Scientist: The target is an anti-sigma factor antagonist from Actinomycetes, with this sequence: MPNTFHCPLHVQREVDGLAVVVRAFGELDQDSVAQLSNELEVALAMATSPFPVVADLSGVTFFGSAGLNELLVRQRQARSARVPFRVVAAHRIVLRPIEASGLEQVLELYPDVDQALAAGHSGRTAG

The starting binder is: LFPGFYFFYEPGDDPDDDKFYLYDYEDKEEYIFYFKDDKIIIVDKNGEKYIFPYEKGNLAYMFLLFRKYRRNR

A model of the two together, with the target as the first chain:
Amino acid sequence: MPNTFHCPLHVQREVDGLAVVVRAFGELDQDSVAQLSNELEVALAMATSPFPVVADLSGVTFFGSAGLNELLVRQRQARSARVPFRVVAAHRIVLRPIEASGLEQVLELYPDVDQALAAGHSGRTAG
Amino acid sequence: LFPGFYFFYEPGDDPDDDKFYLYDYEDKEEYIFYFKDDKIIIVDKNGEKYIFPYEKGNLAYMFLLFRKYRRNR
Repeated sequence: MPNTFHCPLHVQREVDGLAVVVRAFGELDQDSVAQLSNELEVALAMATSPFPVVADLSGVTFFGSAGLNELLVRQRQARSARVPFRVVAAHRIVLRPIEASGLEQVLELYPDVDQALAAGHSGRTAG
Repeated sequence: LFPGFYFFYEPGDDPDDDKFYLYDYEDKEEYIFYFKDDKIIIVDKNGEKYIFPYEKGNLAYMFLLFRKYRRNR
């Protein structure tokens, strides 16, 4: 994907071993969410259970219901595929909408990618 | 999870000044949601305020209840 100043959101997908990390940078809104959606769809299709797909939102600077709905769609897709879906969110730009919507109990949240990749003793397998 | 509306977050200068801007595209209405003193304040396009007890995590639920109230008037 070309880096241009015409795109308010930049999304990149990378592989870490068998885990897939999708990183988003910029404004995540109704007009840009498709870029993230496309990459998360690919990531979930290429994932190998039990290795996770990680959505890294640490570079996101604008967030709301469009991004939340995308995360929930992919959470449901991942659950159906038995792929762990982990979300990196550390900035209040992303955390406050999640909290206000009551989704911190639905999404597996981590402060950084390293912790999201290292998680083997948390989340839904304990419950 | 957010049927018929969008919202965006605007951080305040401190966490108690947080605002959510909400657009109801079914009813073509705009609202601002504030959080203050264990309450949520909904302000419509005319500046009219509606105040409810706030429970953490209930933004979408509170809006749906509020919209039902507005539609039944």

Colleague: All the structures and binding outcomes here are computed predictions rather than measurements.

Scientist: The first trial is F7H. Binder Phe7, in the first strand, rests against target Gly64, Ser65 and Leu68, and its backbone hydrogen-bonds to Ser65. What happens?

Colleague: The edit is expected to hurt, so the starting design remains the incumbent, the best so far. His7 keeps the Ser65 interactions but loses Gly64 and Leu68, and a backbone bond from binder Gly57 to target Gly102 disappears. A smaller, more polar ring probably covers this patch less well.

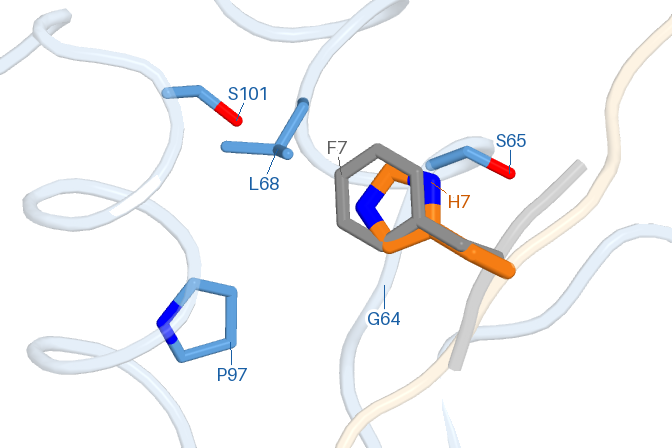
F7H is shown with the old side chain in gray, the new one in orange, and target residues including Gly64, Ser65 and Leu68 in blue. Only one of the repeated predictions is pictured each time, with dashes for its possible hydrogen bonds; the discussion ignores those that don't recur across predictions.

Scientist: What about L1A? Binder Leu1 touches target Leu72 and makes a backbone hydrogen bond to Asn69.

Colleague: It comes out level in the prediction, and the incumbent stays. Ala1 only grazes those two residues, which suggests that these terminal contacts contribute little.

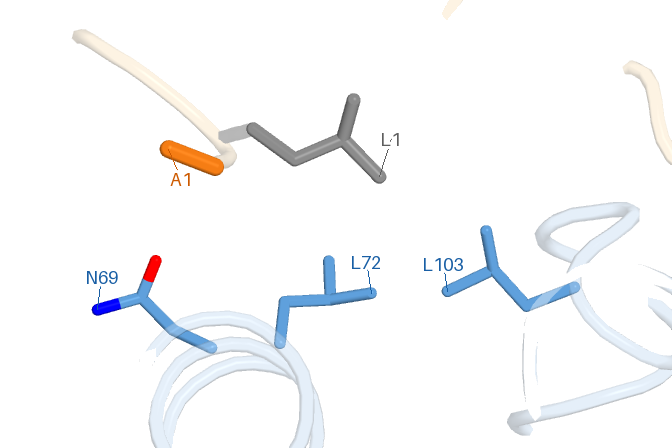
L1A is shown beside target Asn69, Leu72 and Leu103.

Scientist: Next are F7Q, F8Y and Y9R together. Binder Phe7 covers the target's Leu68 patch, and Phe8 touches target Phe62. Binder Tyr9 pairs backbones with target Phe63 and lies against Arg92, Ile93, Arg96 and Pro97.

Colleague: The set is predicted to destabilize the complex severely and is dropped. No reliable binding arrangement emerges. Two aromatic residues become strongly polar, and Arg9 might repel the target's arginines, but no single edit can be blamed.

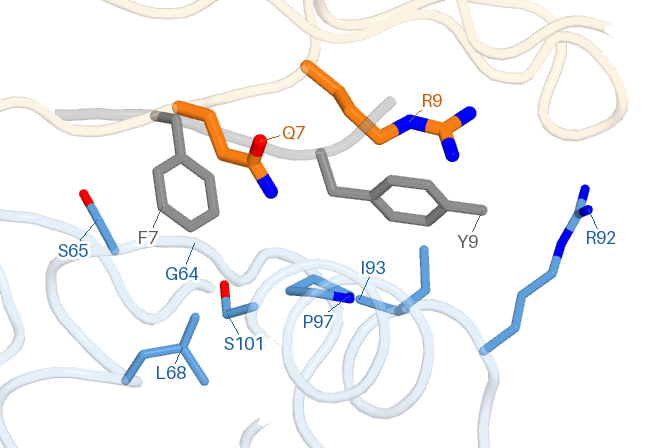
F7Q and Y9R are overlaid on the earlier design's pose, near target Ser65, Leu68, Arg92 and Ile93.

Scientist: And L59V? Binder Leu59, in the helix, contacts target Ala100 and shares a backbone hydrogen bond with it.

Colleague: Predicted affinity is about the same, so leucine stays. Val59 keeps both interactions and adds target Ser101. Elsewhere, binder Phe35 replaces Phe20 against Ala100, and binder Asp18 loses its salt bridge to target Arg96. The gains and losses may cancel.

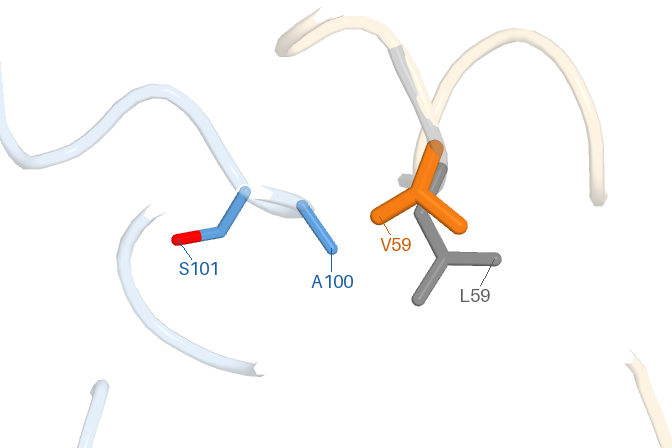
L59V is shown with target Ala100 and Ser101.

Scientist: How does F8I fare, where binder Phe8 leans on target Phe62?

Colleague: It ties with the incumbent in silico and is not kept. Ile8 still meets Phe62 and also reaches target Asp29, so a branched hydrophobic side chain can apparently stand in for the ring.

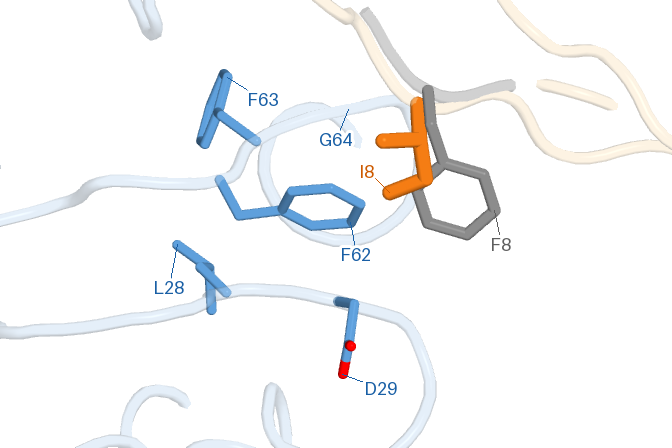
F8I appears among target residues including Asp29 and Phe62.

Scientist: Then F7S, again at the binder ring that covers target Gly64, Ser65 and Leu68?

Colleague: That is expected to reduce affinity sharply, and Phe7 stays. The binder cannot be placed with confidence. Serine offers the same backbone groups, so the large nonpolar side chain seems necessary to seat this strand.

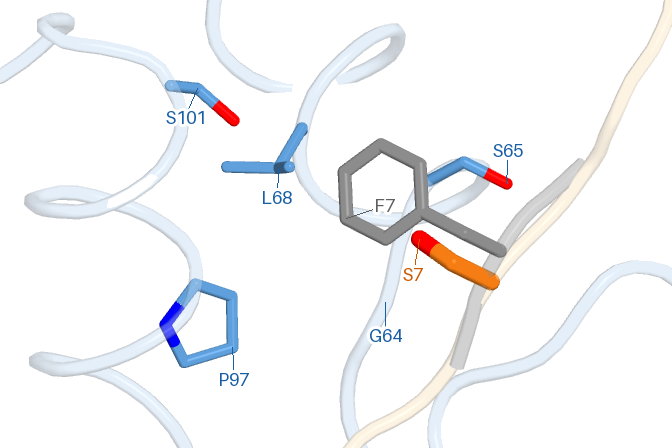
F7S is overlaid on the earlier design's pose, beside target Gly64, Ser65 and Leu68.

Scientist: What does L59I do to the binder leucine against target Ala100?

Colleague: It is expected neither to help nor to hurt, leaving the incumbent in place. Like valine, Ile59 preserves the packing and backbone bond and adds target Ser101. This spot seems indifferent to the exact aliphatic shape.

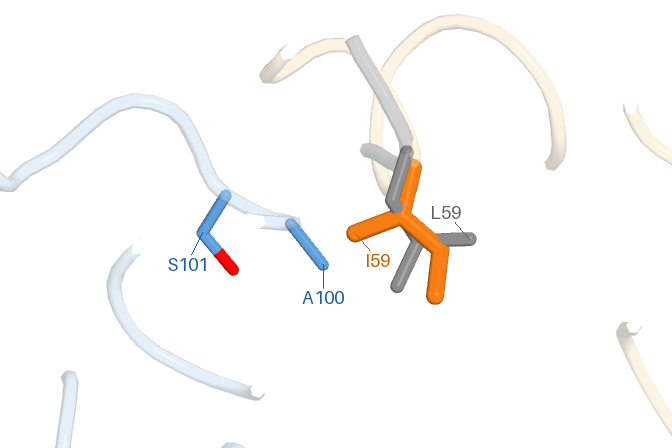
L59I is drawn next to target Ala100 and Ser101.

Scientist: And L1V, at the binder leucine beside target Asn69 and Leu72?

Colleague: The prediction is essentially unchanged, so Leu1 remains. Val1 holds the Asn69 bond but loses Leu72, while binder Gly57 gains a backbone bond to target Glu99. As with alanine, the Leu72 contact looks dispensable.

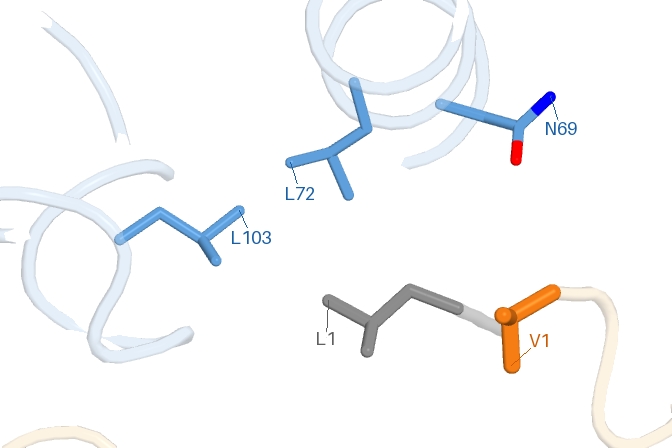
L1V is shown near target Asn69, Leu72 and Leu103.

Scientist: Now F2V, K56E and L59Y. Binder Phe2 touches target Ser65, Leu68 and Asn69, Lys56 grazes target Glu104, and Leu59 sits on target Ala100.

Colleague: The variant comes out far behind in the prediction and is discarded. It has no dependable pose. Val2 may cover too little surface, Glu56 may repel Glu104, or Tyr59 may be too bulky, and this trial cannot separate those possibilities.

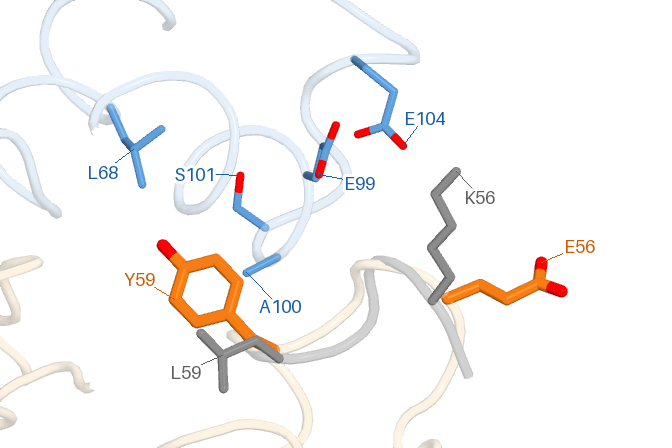
L59Y and K56E are overlaid on the earlier design's pose, near target Ala100, Ser101 and Glu104.

Scientist: What about F8Y alone, at the binder ring touching target Phe62?

Colleague: It outperforms the starting design in silico and becomes the incumbent. Tyr8 keeps the Phe62 contact. Binder Leu1, Phe35 and Lys56 gain packing against target Leu68, Ala100 and Gly102, respectively, while binder Phe2 leaves Leu68 and binder Gly57 and Leu59 lose their backbone bonds to the target. The hydroxyl has no evident partner, so the contacts do not clearly explain the gain.

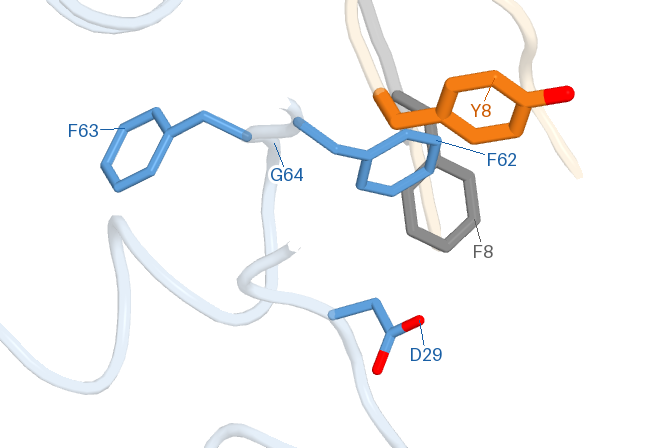
F8Y is shown with target Asp29, Phe62, Phe63 and Gly64.

Scientist: With Tyr8 in place, what does G12D do? Binder Gly12, in a loop, hydrogen-bonds through its backbone to target Arg92.

Colleague: Little change in affinity is expected, and the edit is not carried forward. Asp12 keeps that bond but forms no salt bridge, and binder Asp18 loses its bridge to target Arg96. Merely placing an acid near an arginine seems insufficient.

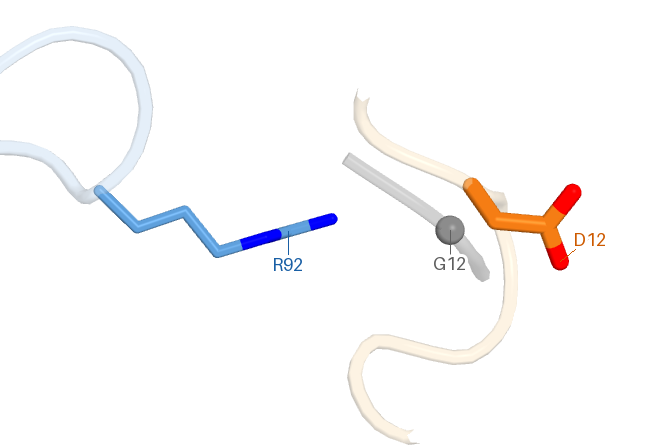
G12D is drawn beside target Arg92.

Scientist: Next come G12S, F35I and Y54F. Binder Gly12 bonds to target Arg92. Binder Phe35, in the third strand, touches target Ala100, whose backbone hydrogen-bonds with Tyr54 in a binder loop.

Colleague: Together they are predicted to stabilize the complex, and all three enter the incumbent. Ser12 and Ile35 preserve their predecessors' contacts, while Phe54 gives up the hydrogen bond and only brushes Ala100. Other contacts also go, including binder Asp18's bridge to target Arg96. The contacts do not explain the improvement, and no edit can take individual credit.

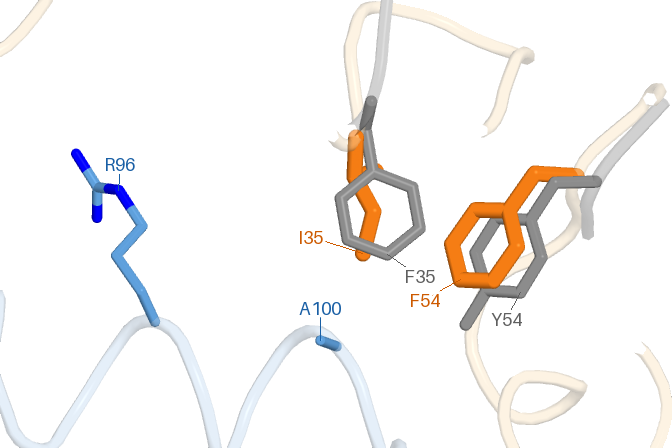
F35I and Y54F are shown with target Arg96 and Ala100.

Scientist: Then F54Q, where binder Phe54 only brushes target Ala100?

Colleague: It underperforms badly in silico, so Phe54 stays. Gln54 has no lasting target contact. Binder Pro15 leaves target Arg92, and binder Lys56 loses a salt bridge to target Glu104. An aromatic ring here, whether tyrosine or phenylalanine, may support the binder's own fold and so position other residues.

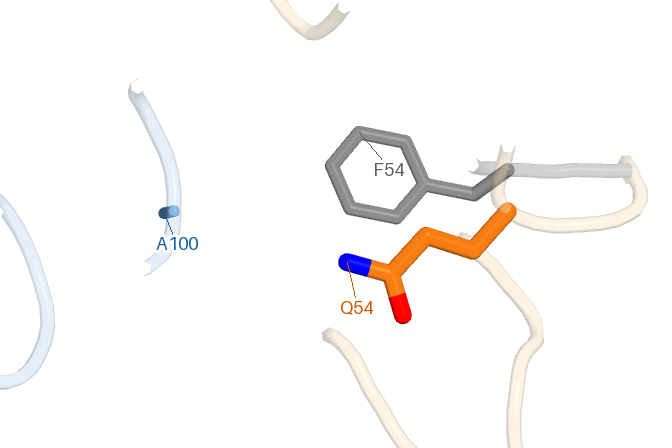
F54Q appears next to target Ala100.

Scientist: What about F7R with E30Y? Binder Phe7 now lies on target Ser65 and Leu68, while binder Glu30, in the third strand, has no consistent target partner.

Colleague: The pair is expected to hurt greatly, and the incumbent holds. No trustworthy pose results. A charge on the Leu68 patch is a plausible cause, consistent with the other Phe7 replacements, though Tyr30 could contribute.

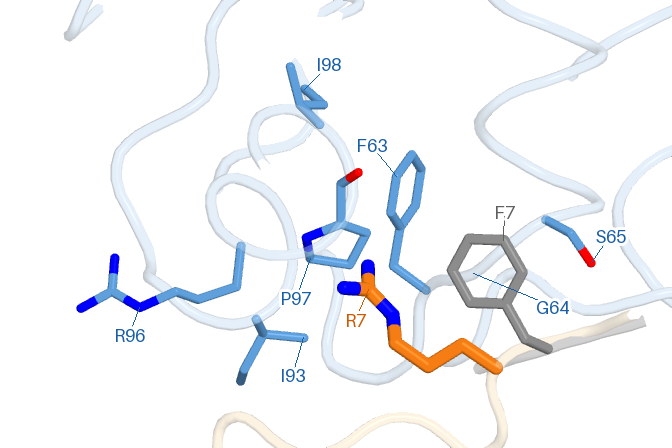
F7R is overlaid on the earlier design's pose, near target Gly64, Ser65, Arg96 and Pro97.

Scientist: And L1N, Y9Q and P15Y? Binder Leu1 touches target Leu68, Asn69 and Leu72. Binder Tyr9 bonds to target Phe63 and spans Arg92, Ile93, Arg96 and Pro97, and binder Pro15 meets Arg92.

Colleague: They are expected to reduce affinity substantially, and none is kept. Asn1 retains just the backbone bond to Asn69, Gln9 touches only Arg96, and Tyr15 hardly reaches Arg92. Binder Ser12 and Asp18 also lose their bonds to Arg92. I suspect the missing ring at position 9 matters, but that edit is not isolated.

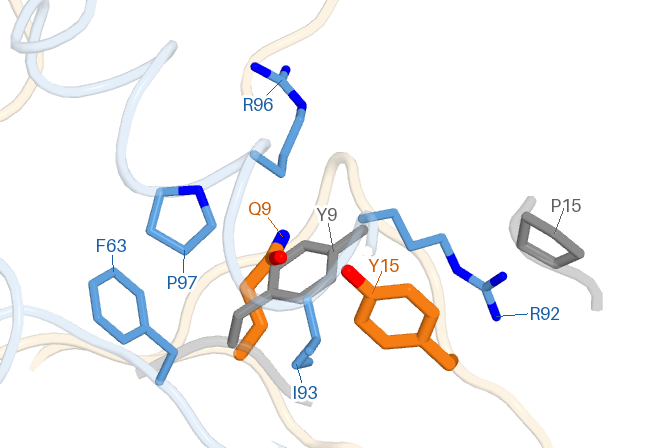
Y9Q and P15Y are shown with target Phe63, Arg92, Ile93, Arg96 and Pro97.

Scientist: How about F2G and Y23N? Binder Phe2 now only skims target Ser65, Leu68 and Ser101, and binder Tyr23, in the second strand, makes no stable target contact.

Colleague: This variant comes out well behind in the prediction and is set aside. Neither new residue holds on to the target, and binder Leu1 loses its packing against target Asn69 and Leu72. Glycine may loosen the terminus, or removing the rings may weaken the binder's internal packing.

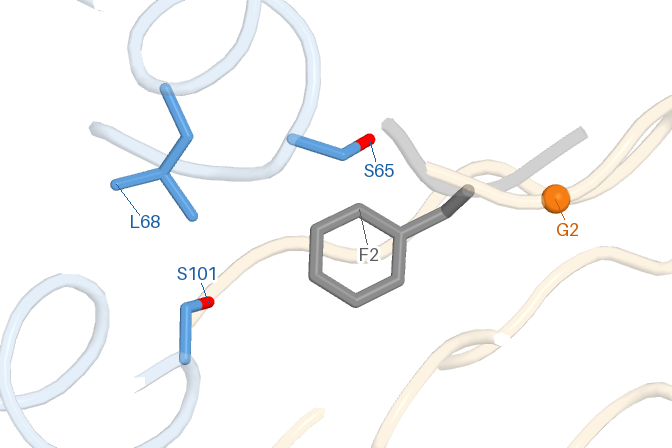
F2G is drawn near target Ser65, Leu68 and Ser101.

Scientist: Next are L1T, Y6L and F54I. Binder Leu1 lies along target Leu68, Asn69 and Leu72, Tyr6 rests on target Gln30, and Phe54 grazes target Ala100.

Colleague: The combination is predicted to destabilize the complex strongly, so the incumbent stands. Thr1 and Leu6 make only glancing contacts, and Ile54 has no persistent one. Smaller residues were tolerated at position 1, which points tentatively to the lost rings at 6 and 54.

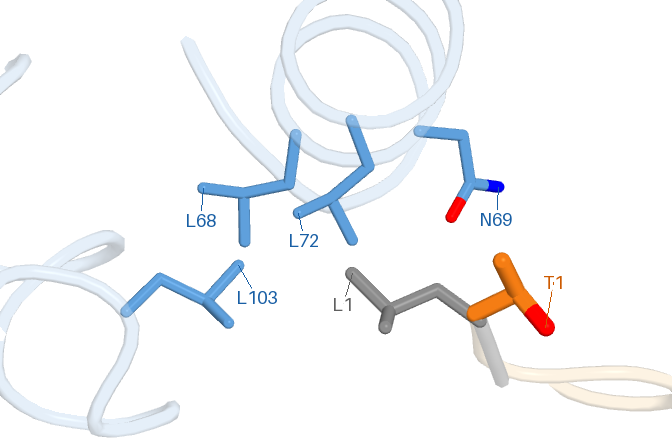
L1T is shown with target Leu68, Asn69, Leu72 and Leu103.

Scientist: What about F5S, Y6T and F7Q, all in the binder's first strand? Phe5 skims target Ser65, Tyr6 touches target Gln30, and Phe7 covers target Ser65 and Leu68.

Colleague: They underperform by a wide margin in silico and are dropped. The binder's placement becomes uncertain. Replacing three consecutive rings with polar side chains probably strips away packing that holds the strand in position.

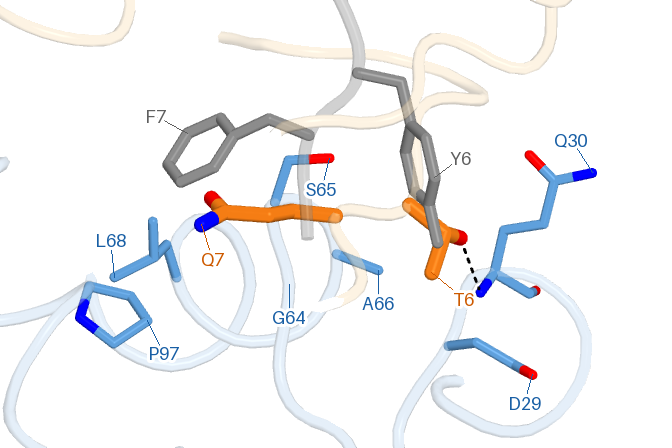
F7Q and Y6T are overlaid on the earlier design's pose, near target Gln30, Ser65 and Leu68.

Scientist: And Y9F with I35F? Binder Tyr9 pairs with target Phe63 and lies against Arg92, Ile93, Arg96 and Pro97, while binder Ile35 touches target Ala100.

Colleague: The pair is expected to enhance affinity and gives the new incumbent. Both positions keep their contacts, and binder Asp18 regains its salt bridge to target Arg96. Phenylalanine may suit the nonpolar surface formed by Ile93, Pro97 and the arginines' carbon chains, but restoring Phe35 could also account for the gain.

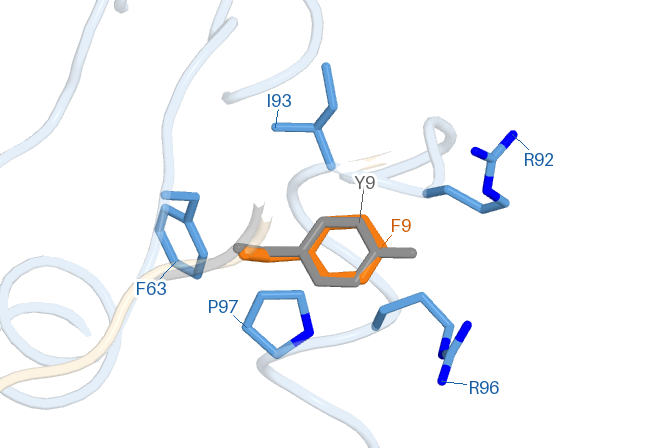
Y9F is shown among target Phe63, Arg92, Ile93, Arg96 and Pro97.

Scientist: Which design is best overall?

Colleague: This incumbent, which carries F8Y, Y9F, G12S and Y54F, with position 35 back to phenylalanine. It comes out far ahead of the start in the prediction, and its interface is modelled with confidence. Its sequence is: LFPGFYFYFEPSDDPDDDKFYLYDYEDKEEYIFYFKDDKIIIVDKNGEKYIFPFEKGNLAYMFLLFRKYRRNR

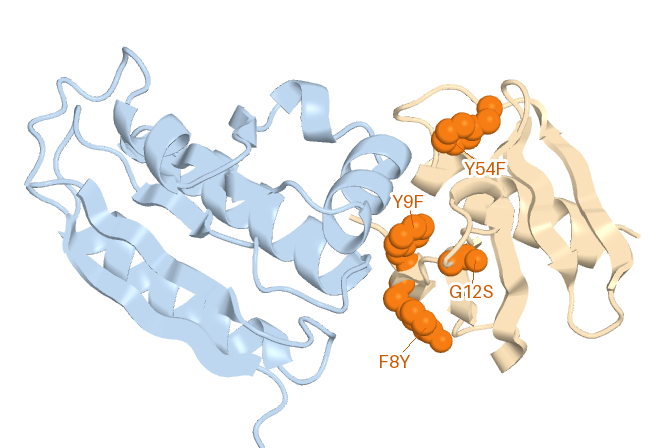
The final complex shows the target in pale blue and the binder in pale orange, with side chains that differ from the start as orange spheres.

Scientist: So what does this target want from a binder?

Colleague: The predictions favor an aromatic strand whose backbone pairs with target Phe63 and Ser65. Binder Phe7, over target Gly64, Ser65 and Leu68, has the clearest support. Against target Phe62, binder position 8 accepts phenylalanine or isoleucine but does best with tyrosine. Position 9 appears to need a ring against target Ile93 and Pro97, although it was only edited in combinations.

Around that strand, the best design sets binder Tyr6 on target Gln30, and binder Phe35 and Leu59 on target Ala100. Its charges are complementary, with binder Asp18 facing target Arg92 and Arg96, and binder Lys56 facing target Glu104. Binder positions 1 and 59 tolerate the aliphatic swaps tried.

The predictions argue against small, polar or charged replacements for binder Phe7, and probably for the ring at 9. They also favor keeping an aromatic residue at 54, since even a side chain that scarcely meets the target can be costly to replace.